# Mutating a minibinder against an Aphanomyces RING-type domain-containing protein

The starting design was a 68-residue minibinder that laid two helices against a RING-type domain-containing protein from Aphanomyces. Helix 1 ran along the target's largely charged stretch from Lys67 to Arg75. Helix 2 reached from the target's Met151 and Phe152, past His148 and Val144, to Ser140.

Target sequence: MDPRHAWFVRLKEALDDSLKHVTLTVQPSRACLRGRNPFTVYHYTISKPGFRWAVDRRYSECHHLRKDLLRHFRRTSQSTLASFLAPIAHVDFPKKRFGEDTKGVVGERQLKLKKFLRVCMEVRATLMAYVVVYQHRSASVLIVILDHLDMFLGVPPQLCDAERRLIQGFLSLLQHHETHAPLPIPSLDAKATRPSSLDDCAICLGDFDDNDAHVVTLPCNHMFHSDCVFPWLVRDHSCPLCRTSAVDYP

Starting binder: MRRSRRGNRSRAAIRAEIADLRELLAGHQSDLAELEAEGDPGDAFTIRMARTFIRALKIEIRFERALL

Predicted starting complex, target first:
């Protein structure tokens, strides 16, 4: 079995779980361009642990993004990209309308475009996991779609950088663990920060000695099962025990 | 070792992929032309996206043609 598929599935699951902690609010307002009828702007506020940002989008921008993604979805149904874009095709999207934006239209769009942005975040997470695991096989179009989802969602550069570092560290830990046992460190017994659960994972309370268990050691020298800590690290970039950063930096 | 871009595909399969990519390209080109003719400043993001897709599809078509 190709180990990359297993890595992709695990990373995607961790990213999907992280999305459950994202809050999204939408507030409409009216704007006017010179020589044009007033139009509605949807102000999105997006929040996740450690990050909060805002992006402004018109209905037409959402509509055009969806149209573009659906064009790529409608290629053969067996393509990997089409399967990743299927949520875009299936989300309930507000119909294009002519004329003024009535209260009813704005209310409908506020609700449905909120769902559309959540689906965009889900698709983005899937593409991120795929590109990281399969970067030597990724098509230019897939990279462009991911980049445009970042821009459409207004993802701050600092968040993009943090996500990239965490995902790359996550993948490196998986690859290192599957090819090597944890390094035997002669001074491990001298670490005072690990006295109470040296033989057990602090997350699941299960034994480290299990032959089927994958064990990782964080930079702070705390040990966990990979399956236990990786979902945590995707959401919170710090050790569950001591809160020391799990991402390699000065 | 990385797999060849061609893989086990026949020339007919490669030609079919090129045709699919050309259809995608034409769709983005048509949309871009309409957006540019309208000239709405509010379409700047959408225009940038269309241009980037067009460039990426042209590159992908070139790579696929090289396998023939």
């Amino acid at each position: 079995m190709d180990p990359r598929h297993a890595w992709f599935v695990r990373l995607k699951e961790a990213l999907d779980d992280s999305l459950k902690h994202v809050t999204l609010t939408v507030q409409p307002s009216r704007a006017c361009l010179r020589g044009r009828n007033p139009f509605t702007v949807y102000h999105y506020t997006i929040s996740k642990p450690g990050f909060r940002w805002a992006v402004d989008r018109r209905y037409s921008e959402c509509h055009h993004l969806r149209k573009d993604l659906l064009r790529h979805f409608r290629r053969t149904s067996q393509s990997t990209l089409a399967s990743f874009l299927a949520p875009i095709a299936h989300v309930d999207f507000p119909k294009k309308r002519f004329g003024e934006d009535t209260k009813g239209v704005v209310g409908e769009r506020q609700l449905k475009l909120k769902k559309f942005l959540r689906v965009c975040m889900e698709v983005r997470a899937t593409l991120m996991a795929y590109v990281v695991v399969y970067q030597h096989r990724s098509a230019s179009v897939l990279i462009v779609i991911l980049d445009h989802l970042d821009m459409f969602l207004g993802v701050p550069p600092q968040l993009c950088d943090a996500e990239r570092r965490l995902i790359q560290g996550f993948l490196s830990l998986l690859q290192h663990h599957e090819t090597h046992a944890p390094l035997p460190i002669p001074s491990l017994d001298a670490k005072a920060t690990r006295p109470s659960s040296l033989d057990d994972c602090a997350i699941c309370l299960g034994d480290f000695d299990d032959n089927d268990a994958h064990v990782v050691t964080l930079p702070c020298n705390h040990m966990f099962h990979s399956d236990c800590v990786f979902p945590w690290l995707v959401r919170d970039h710090s050790c569950p025990l001591c809160r020391t950063s799990a991402v390699d930096y000065p | 070792m990385r797999r060849s871009r061609r893989g086990n595909r026949s020339r007919a399969a490669i030609r079919a992929e090129i045709a699919d990519l050309r259809e995608l390209l034409a769709g983005h080109q048509s949309d871009l032309a309409e957006l540019e003719a309208e000239g709405d400043p509010g379409d700047a993001f959408t225009i940038r996206m269309a241009r980037t897709f067009i460039r990426a599809l042209k590159i992908e078509i070139r790579f696929e043609r090289a396998l023939l």

All structures and outcomes here came from computation, with nothing measured in an assay. Each trial mutated the running best, initially the starting design, and was compared with it.

## Trial 1: Phe53His+Leu57Phe

In helix 2, Phe53 packed on the target's Asp68, His72, Val144 and Ile145, and Leu57 on Val141. The predicted verdict was a loss. His53 kept Val144 and hydrogen-bonded to target His148, while Phe57 moved to His72. The new bond may not have repaid the lost nonpolar packing.

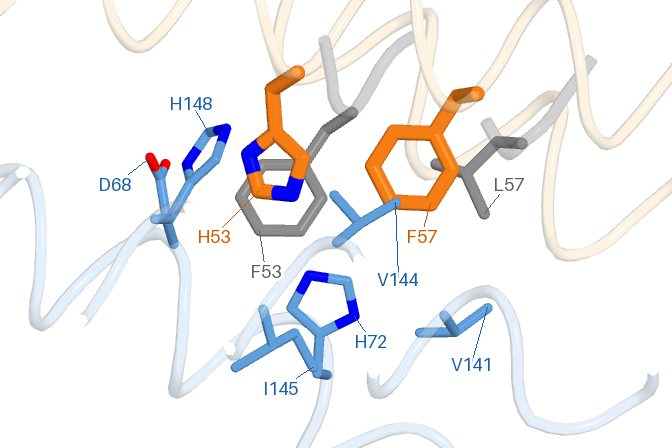
Phe53His+Leu57Phe near target His72, Val141, Val144 and His148, with old side chains gray, new ones orange and target residues blue. In every panel, a dashed line is a polar contact in that particular model; some don't hold up in repeat predictions, and the text doesn't count them.

## Trial 2: His28Glu+Asp31Lys

In helix 1, His28 packed on the target's Asp68 and Arg71 and hydrogen-bonded to Arg71 and His72. Asp31 formed salt bridges with target Lys67 and Arg71, despite lying near Asp68. The mutant complex was predicted to form far less readily. No reliable pose emerged, but charge repulsion was plausible at both positions.

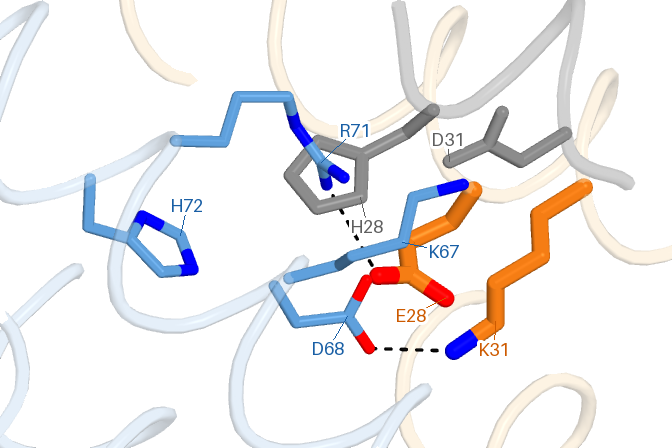
His28Glu+Asp31Lys with target Lys67, Asp68, Arg71 and His72.

## Trial 3: Leu24Lys+Asp31His

Leu24, in helix 1, rested on the target's Arg71, His72 and Arg75, and Asp31 paired with Lys67 and Arg71. With these mutations, the modelled binder held the target far less firmly. Its placement was uncertain. Adding a positive charge and removing a negative one probably suited this basic patch poorly.

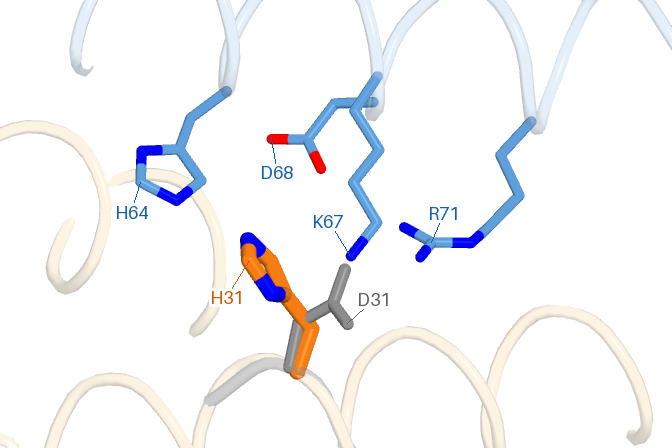
Asp31His overlaid on the earlier pose, near target Lys67, Asp68 and Arg71.

## Trial 4: Gly42Gln+Phe45Ala

Gly42, in the loop between the helices, grazed the target's Leu33, Arg58 and Glu61. Phe45, in helix 2, packed on target Met151 and Phe152. Introducing the pair sharply lowered predicted affinity and left no trustworthy pose. Losing the aromatic ring or the glycine's flexibility could have been responsible.

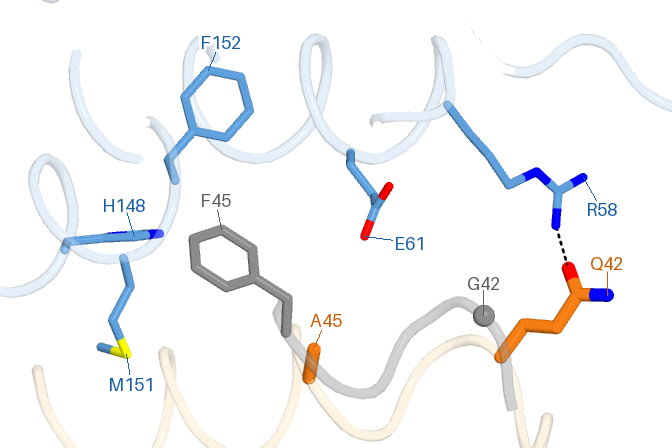
Gly42Gln+Phe45Ala with target Arg58, Glu61, Met151 and Phe152.

## Trial 5: His28Gln+Ala56His

His28 hydrogen-bonded to the target's Arg71 and His72, while Ala56, in helix 2, sat against Ser140, Val141 and Val144. The computed result was a loss. The binder shifted, bringing its Glu23 onto target Arg75. Gln28 bonded to Asp68 instead, and His56 only brushed Val144 and Asp147, perhaps being too bulky for alanine's spot.

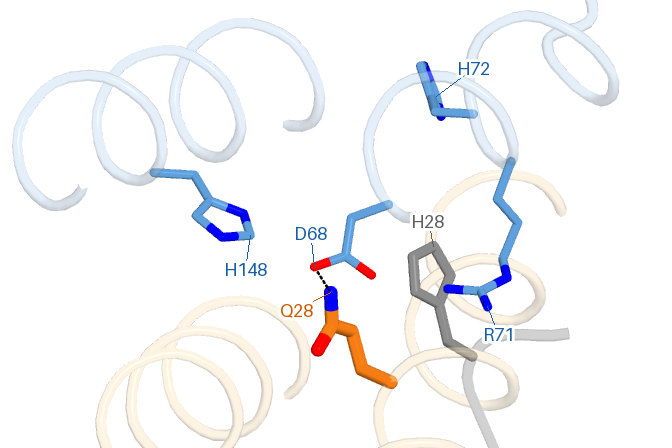
His28Gln with target Asp68, Arg71 and His72.

## Trial 6: Asp31Asn+Asp43Asn

Asp31 bridged to the target's Lys67 and Arg71, whereas Asp43, in the loop, had no lasting contact. This complex was expected to form much less readily, and no dependable pose was found. Asparagine keeps roughly the shape of aspartate without its charge, so lost salt bridges were the likelier cause, though Asp43Asn could have contributed.

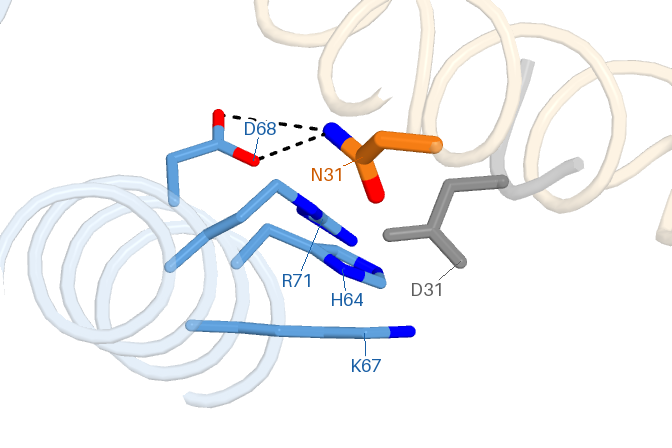
Asp31Asn with target Lys67, Asp68 and Arg71.

## Trial 7: Leu24Val+Phe45Arg

Leu24 lay on the target's Arg71, His72 and Arg75, and Phe45 on Met151 and Phe152. The mutant's predicted hold was much weaker, with its position unresolved. Valine is shorter than leucine and less comfortable in a helix, and arginine brings charge to a nonpolar patch, so either might have hurt.

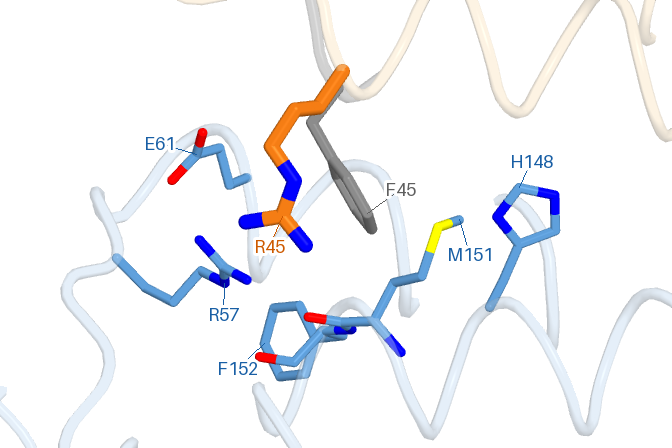
Phe45Arg overlaid on the earlier pose, near target Glu61, Met151 and Phe152.

## Trial 8: Asp31Asn+Leu35Asp

Asp31 paired with the target's Lys67 and Arg71, and Leu35, further along helix 1, skimmed His64. Together the mutations greatly reduced computed affinity, and the binder could not be placed reliably. Asp31Asn had now accompanied large losses with different partners, strengthening the case that its charge mattered.

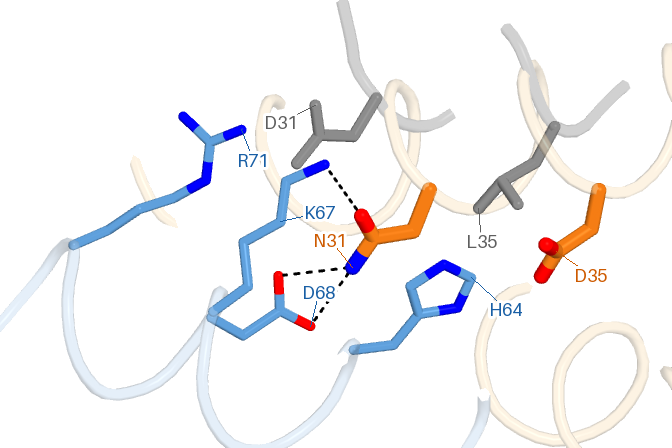
Asp31Asn+Leu35Asp with target His64, Lys67, Asp68 and Arg71.

## Trial 9: Phe53His+Ala56Ser

Phe53 contacted the target's Asp68, His72, Val144 and Ile145, and Ala56 touched Ser140, Val141 and Val144. The prediction came out as a loss. His53 hydrogen-bonded to target His72 and His148 but gave up Asp68 and Ile145, and Ser56 kept only Val144. As in trial 1, hydrogen bonds seemed a poor trade for nonpolar packing here.

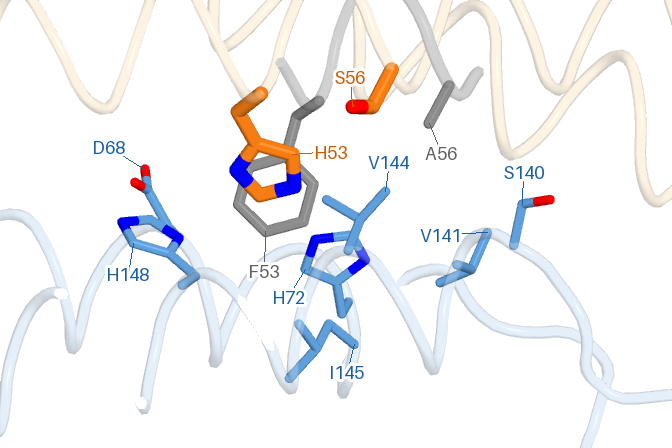
Phe53His+Ala56Ser with target His72, Val141, Val144 and His148.

## Trial 10: His28Ala+Glu38Lys

His28 nestled among the target's Asp68, Arg71 and His72, while Glu38, late in helix 1, made no steady contact. The complex was predicted to form less readily. Ala28 scarcely reached Arg71, and Lys38 found no partner. Losing histidine's packing and hydrogen bonds was the simplest explanation, although the charge reversal could also have mattered.

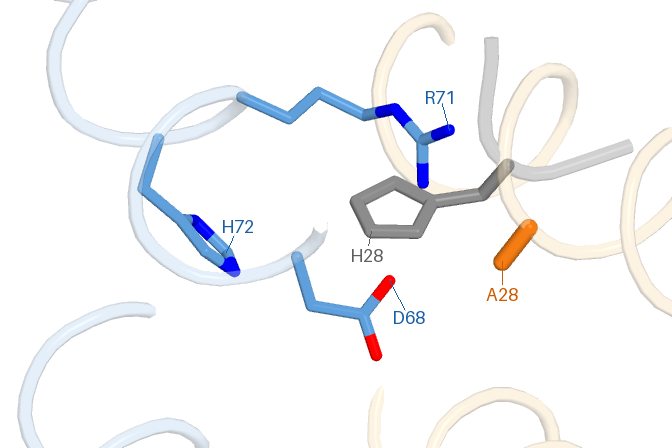
His28Ala with target Asp68, Arg71 and His72.

## Trial 11: His28Asp+Ile59Phe

His28 bonded to the target's Arg71 and His72, and Ile59, in helix 2, just reached Ser140. The modelled mutant held the target less firmly. In a shifted pose, Asp28 formed a salt bridge with Arg71 but lay near the like-charged Asp68, and Phe59 had no stable contact. An acid apparently could not replace histidine at this site of mixed charge.

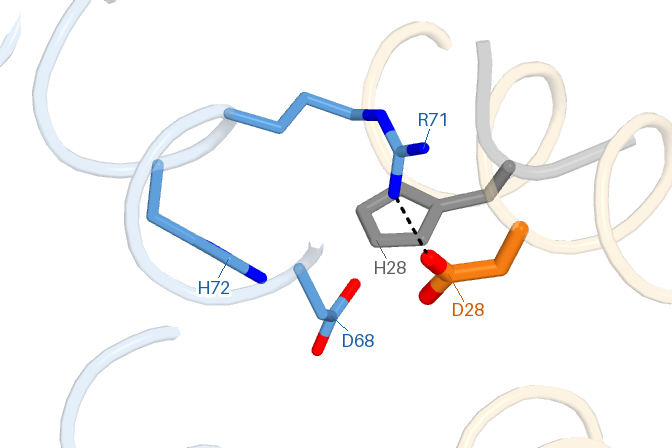
His28Asp with target Asp68, Arg71 and His72.

## Trial 12: Glu17Gln+Leu57Met

Glu17, in helix 1, formed a salt bridge with the target's Arg75, and Leu57 packed on Val141. Introducing both mutations left predicted affinity about the same, and the running best stayed. Gln17 lost the bridge, while Met57 packed on target His72. Either the old contacts were dispensable or the changes offset each other.

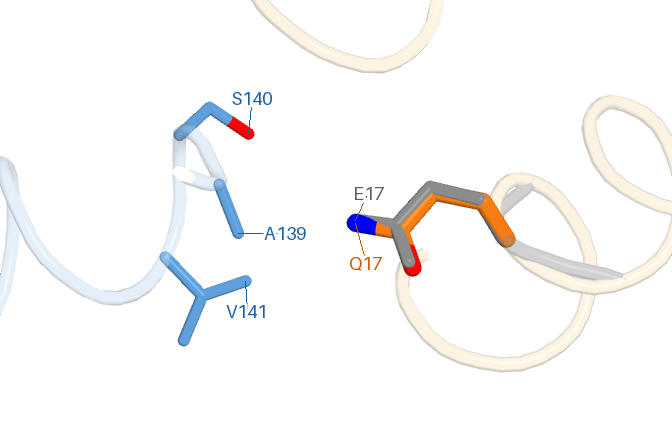
Glu17Gln, with the old binder overlaid on the new pose, and target Ala139, Ser140 and Val141.

## Trial 13: Gly27Trp+Met49Asn

Gly27, in helix 1, lightly touched the target's Arg71, and Met49, in helix 2, packed on His148. The computed verdict was a loss. Trp27 packed on target Asp68 and Arg71, and Asn49 still met His148. These contacts did not explain the result, though the shorter, polar asparagine may have covered that surface less well.

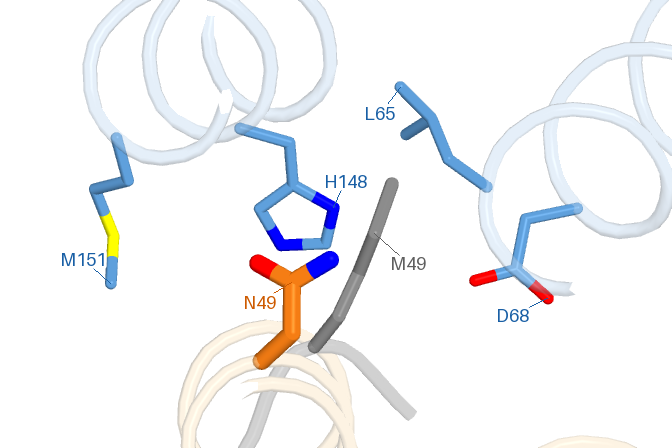
Met49Asn with target Leu65, Asp68, His148 and Met151.

## Trial 14: Leu24Met+Asp31Glu

Leu24 packed on the target's Arg71, His72 and Arg75, and Asp31 bridged Lys67 and Arg71. The complex was expected to form less readily. The pose moved, with Met24 on target His72, Val141, Val144 and Ile145, while Glu31 packed on His64 and bridged only to Lys67. Keeping the charge may have softened the loss relative to other Asp31 mutants, but the longer side chains seemed to disturb the fit.

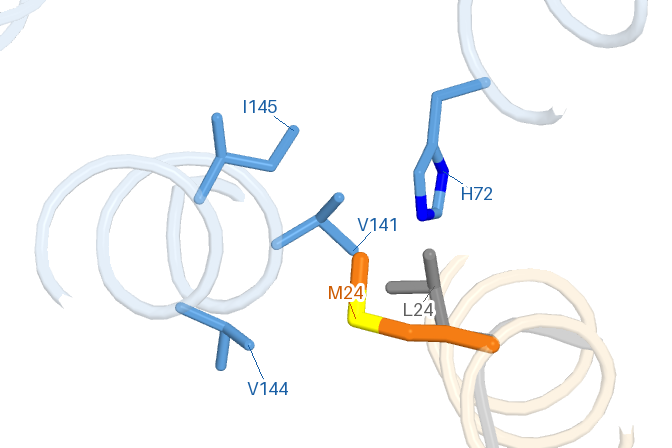
Leu24Met, with the old binder overlaid on the new pose, and target His72, Val141, Val144 and Ile145.

## Trial 15: Arg2Leu+Glu60Leu

Arg2, near the binder's N-terminus, had no steady contact. Glu60, in helix 2, packed on and hydrogen-bonded to the target's Ser140. With these mutations, the binder was predicted to hold the target far more firmly, and it became the running best.

Leu2 remained unengaged, while Leu60 packed on target Ser140 and Val141. The pose shifted, and binder Phe53 gained a backbone hydrogen bond to target His148. Leucine probably suited this fairly nonpolar spot better than a carboxylate, which is costly to bury, although neither mutation was tested alone.

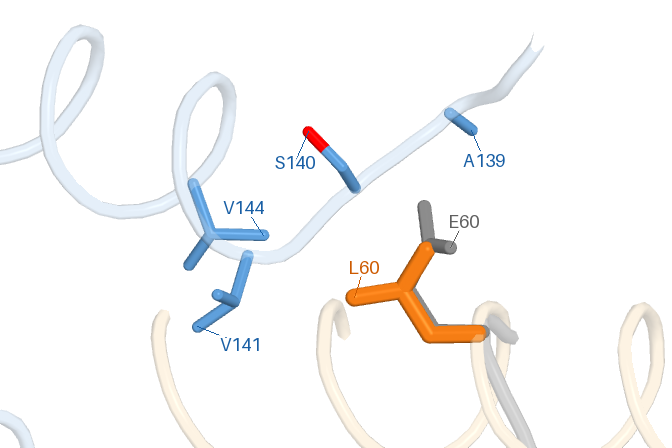
Glu60Leu, with the old binder overlaid on the new pose, and target Ala139, Ser140, Val141 and Val144.

## Trial 16: Arg9Asp+Phe53Met

Arg9, early in helix 1, had no lasting contact. Phe53 now packed on the target's Asp68, His72, Val144 and His148, with its backbone bond to His148. The pair raised predicted affinity and was carried forward alongside Arg2Leu+Glu60Leu.

Asp9 found no partner, and Met53 packed on target His72, Val144 and His148. Binder Met49 gained target Phe152, while binder Thr52 left His148. Flexible, nonpolar methionine may have let the helix settle better, though Arg9Asp could share the credit.

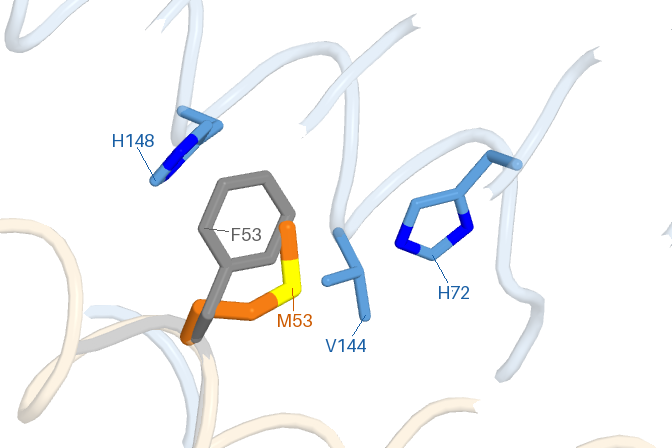
Phe53Met, with the old binder overlaid on the new pose, and target His72, Val144 and His148.

## Trial 17: Pro41Asp+Ala56Ile

Pro41, in the loop, brushed the target's Leu33 and Arg36, and Ala56 packed on Val144. The predicted result was a large loss. Asp41 had no steady contact, and Ile56 lay on target Asp147. The binder shifted and gained some contacts, but its Leu24 lost target Arg75 and its Gly27 and His28 lost contacts with Arg71. Extra bulk at position 56 may have displaced it, or removing proline may have altered the loop.

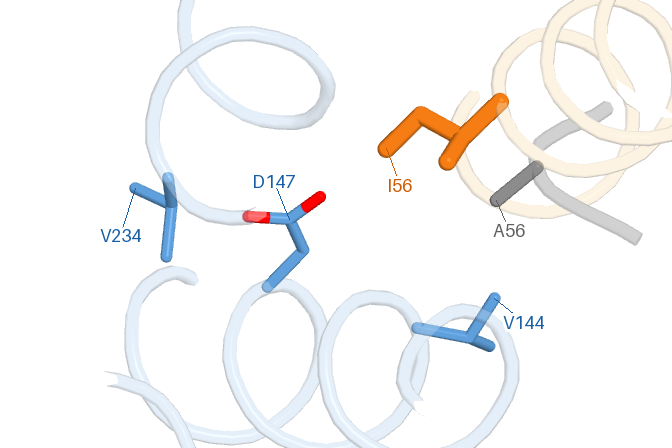
Ala56Ile with target Val144, Asp147 and Val234.

## Trial 18: Met49Gln+Met53Phe

Met49 packed on the target's His148, Met151 and Phe152, and Met53 on His72, Val144 and His148. The complex was predicted to form far less readily. Phe53 kept the same partners, while Gln49 hydrogen-bonded to His148 but lost Phe152. Binder Gly27 and His28 also lost their bonds to target Arg71 and His72, respectively. A polar side chain at position 49 probably hurt, and the returning phenylalanine may have added to the loss.

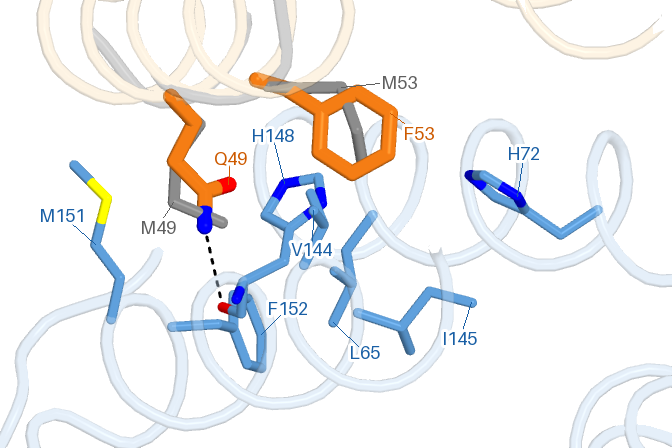
Met49Gln+Met53Phe with target His72, Val144, His148, Met151 and Phe152.

## The overall best design

The best design came from trial 16 and carried Arg2Leu+Arg9Asp+Phe53Met+Glu60Leu. Its predicted binding was far better than the start's, with a confidently modelled interface.

Final binder: MLRSRRGNDSRAAIRAEIADLRELLAGHQSDLAELEAEGDPGDAFTIRMARTMIRALKILIRFERALL

Helix 2 now engaged a further hydrophobic patch. Binder Ile59, Leu60 and Phe63 all packed on target Phe230, with Phe63 also reaching Ala139, Val216, Ser226, Val229 and Leu233. Binder Glu64 formed a salt bridge with target Arg137, as did binder Asp20 and Glu23 with target Arg75.

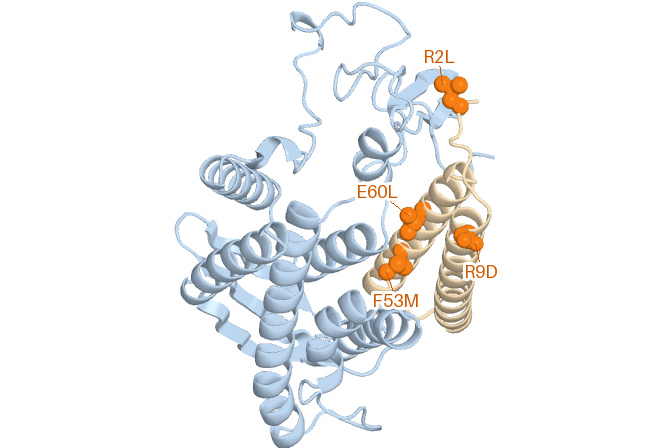
The final complex, with the target pale blue, the binder pale orange and side chains that differ from the start as orange spheres.

## What this target wants from a binder

Since mutations came in pairs, these preferences are inferred. On helix 1, the predictions favored Asp31 facing the target's Lys67 and Arg71, His28 bonding to Arg71 and His72, and Leu24 packing between Arg71 and Arg75.

On helix 2, they favored nonpolar side chains: Phe45 and Met49 near the target's Phe152, methionine at 53 against His72, Val144 and His148, a small alanine at 56, and leucine at 60 by Val141 and Phe230. Binder Phe63 also packed extensively, though it was never mutated.

The predictions argued against removing the negative charge at binder position 31, replacing Leu24, His28 or Phe45, enlarging Ala56, and trading nonpolar packing at 49, 53 or 60 for polar side chains, even ones that form hydrogen bonds.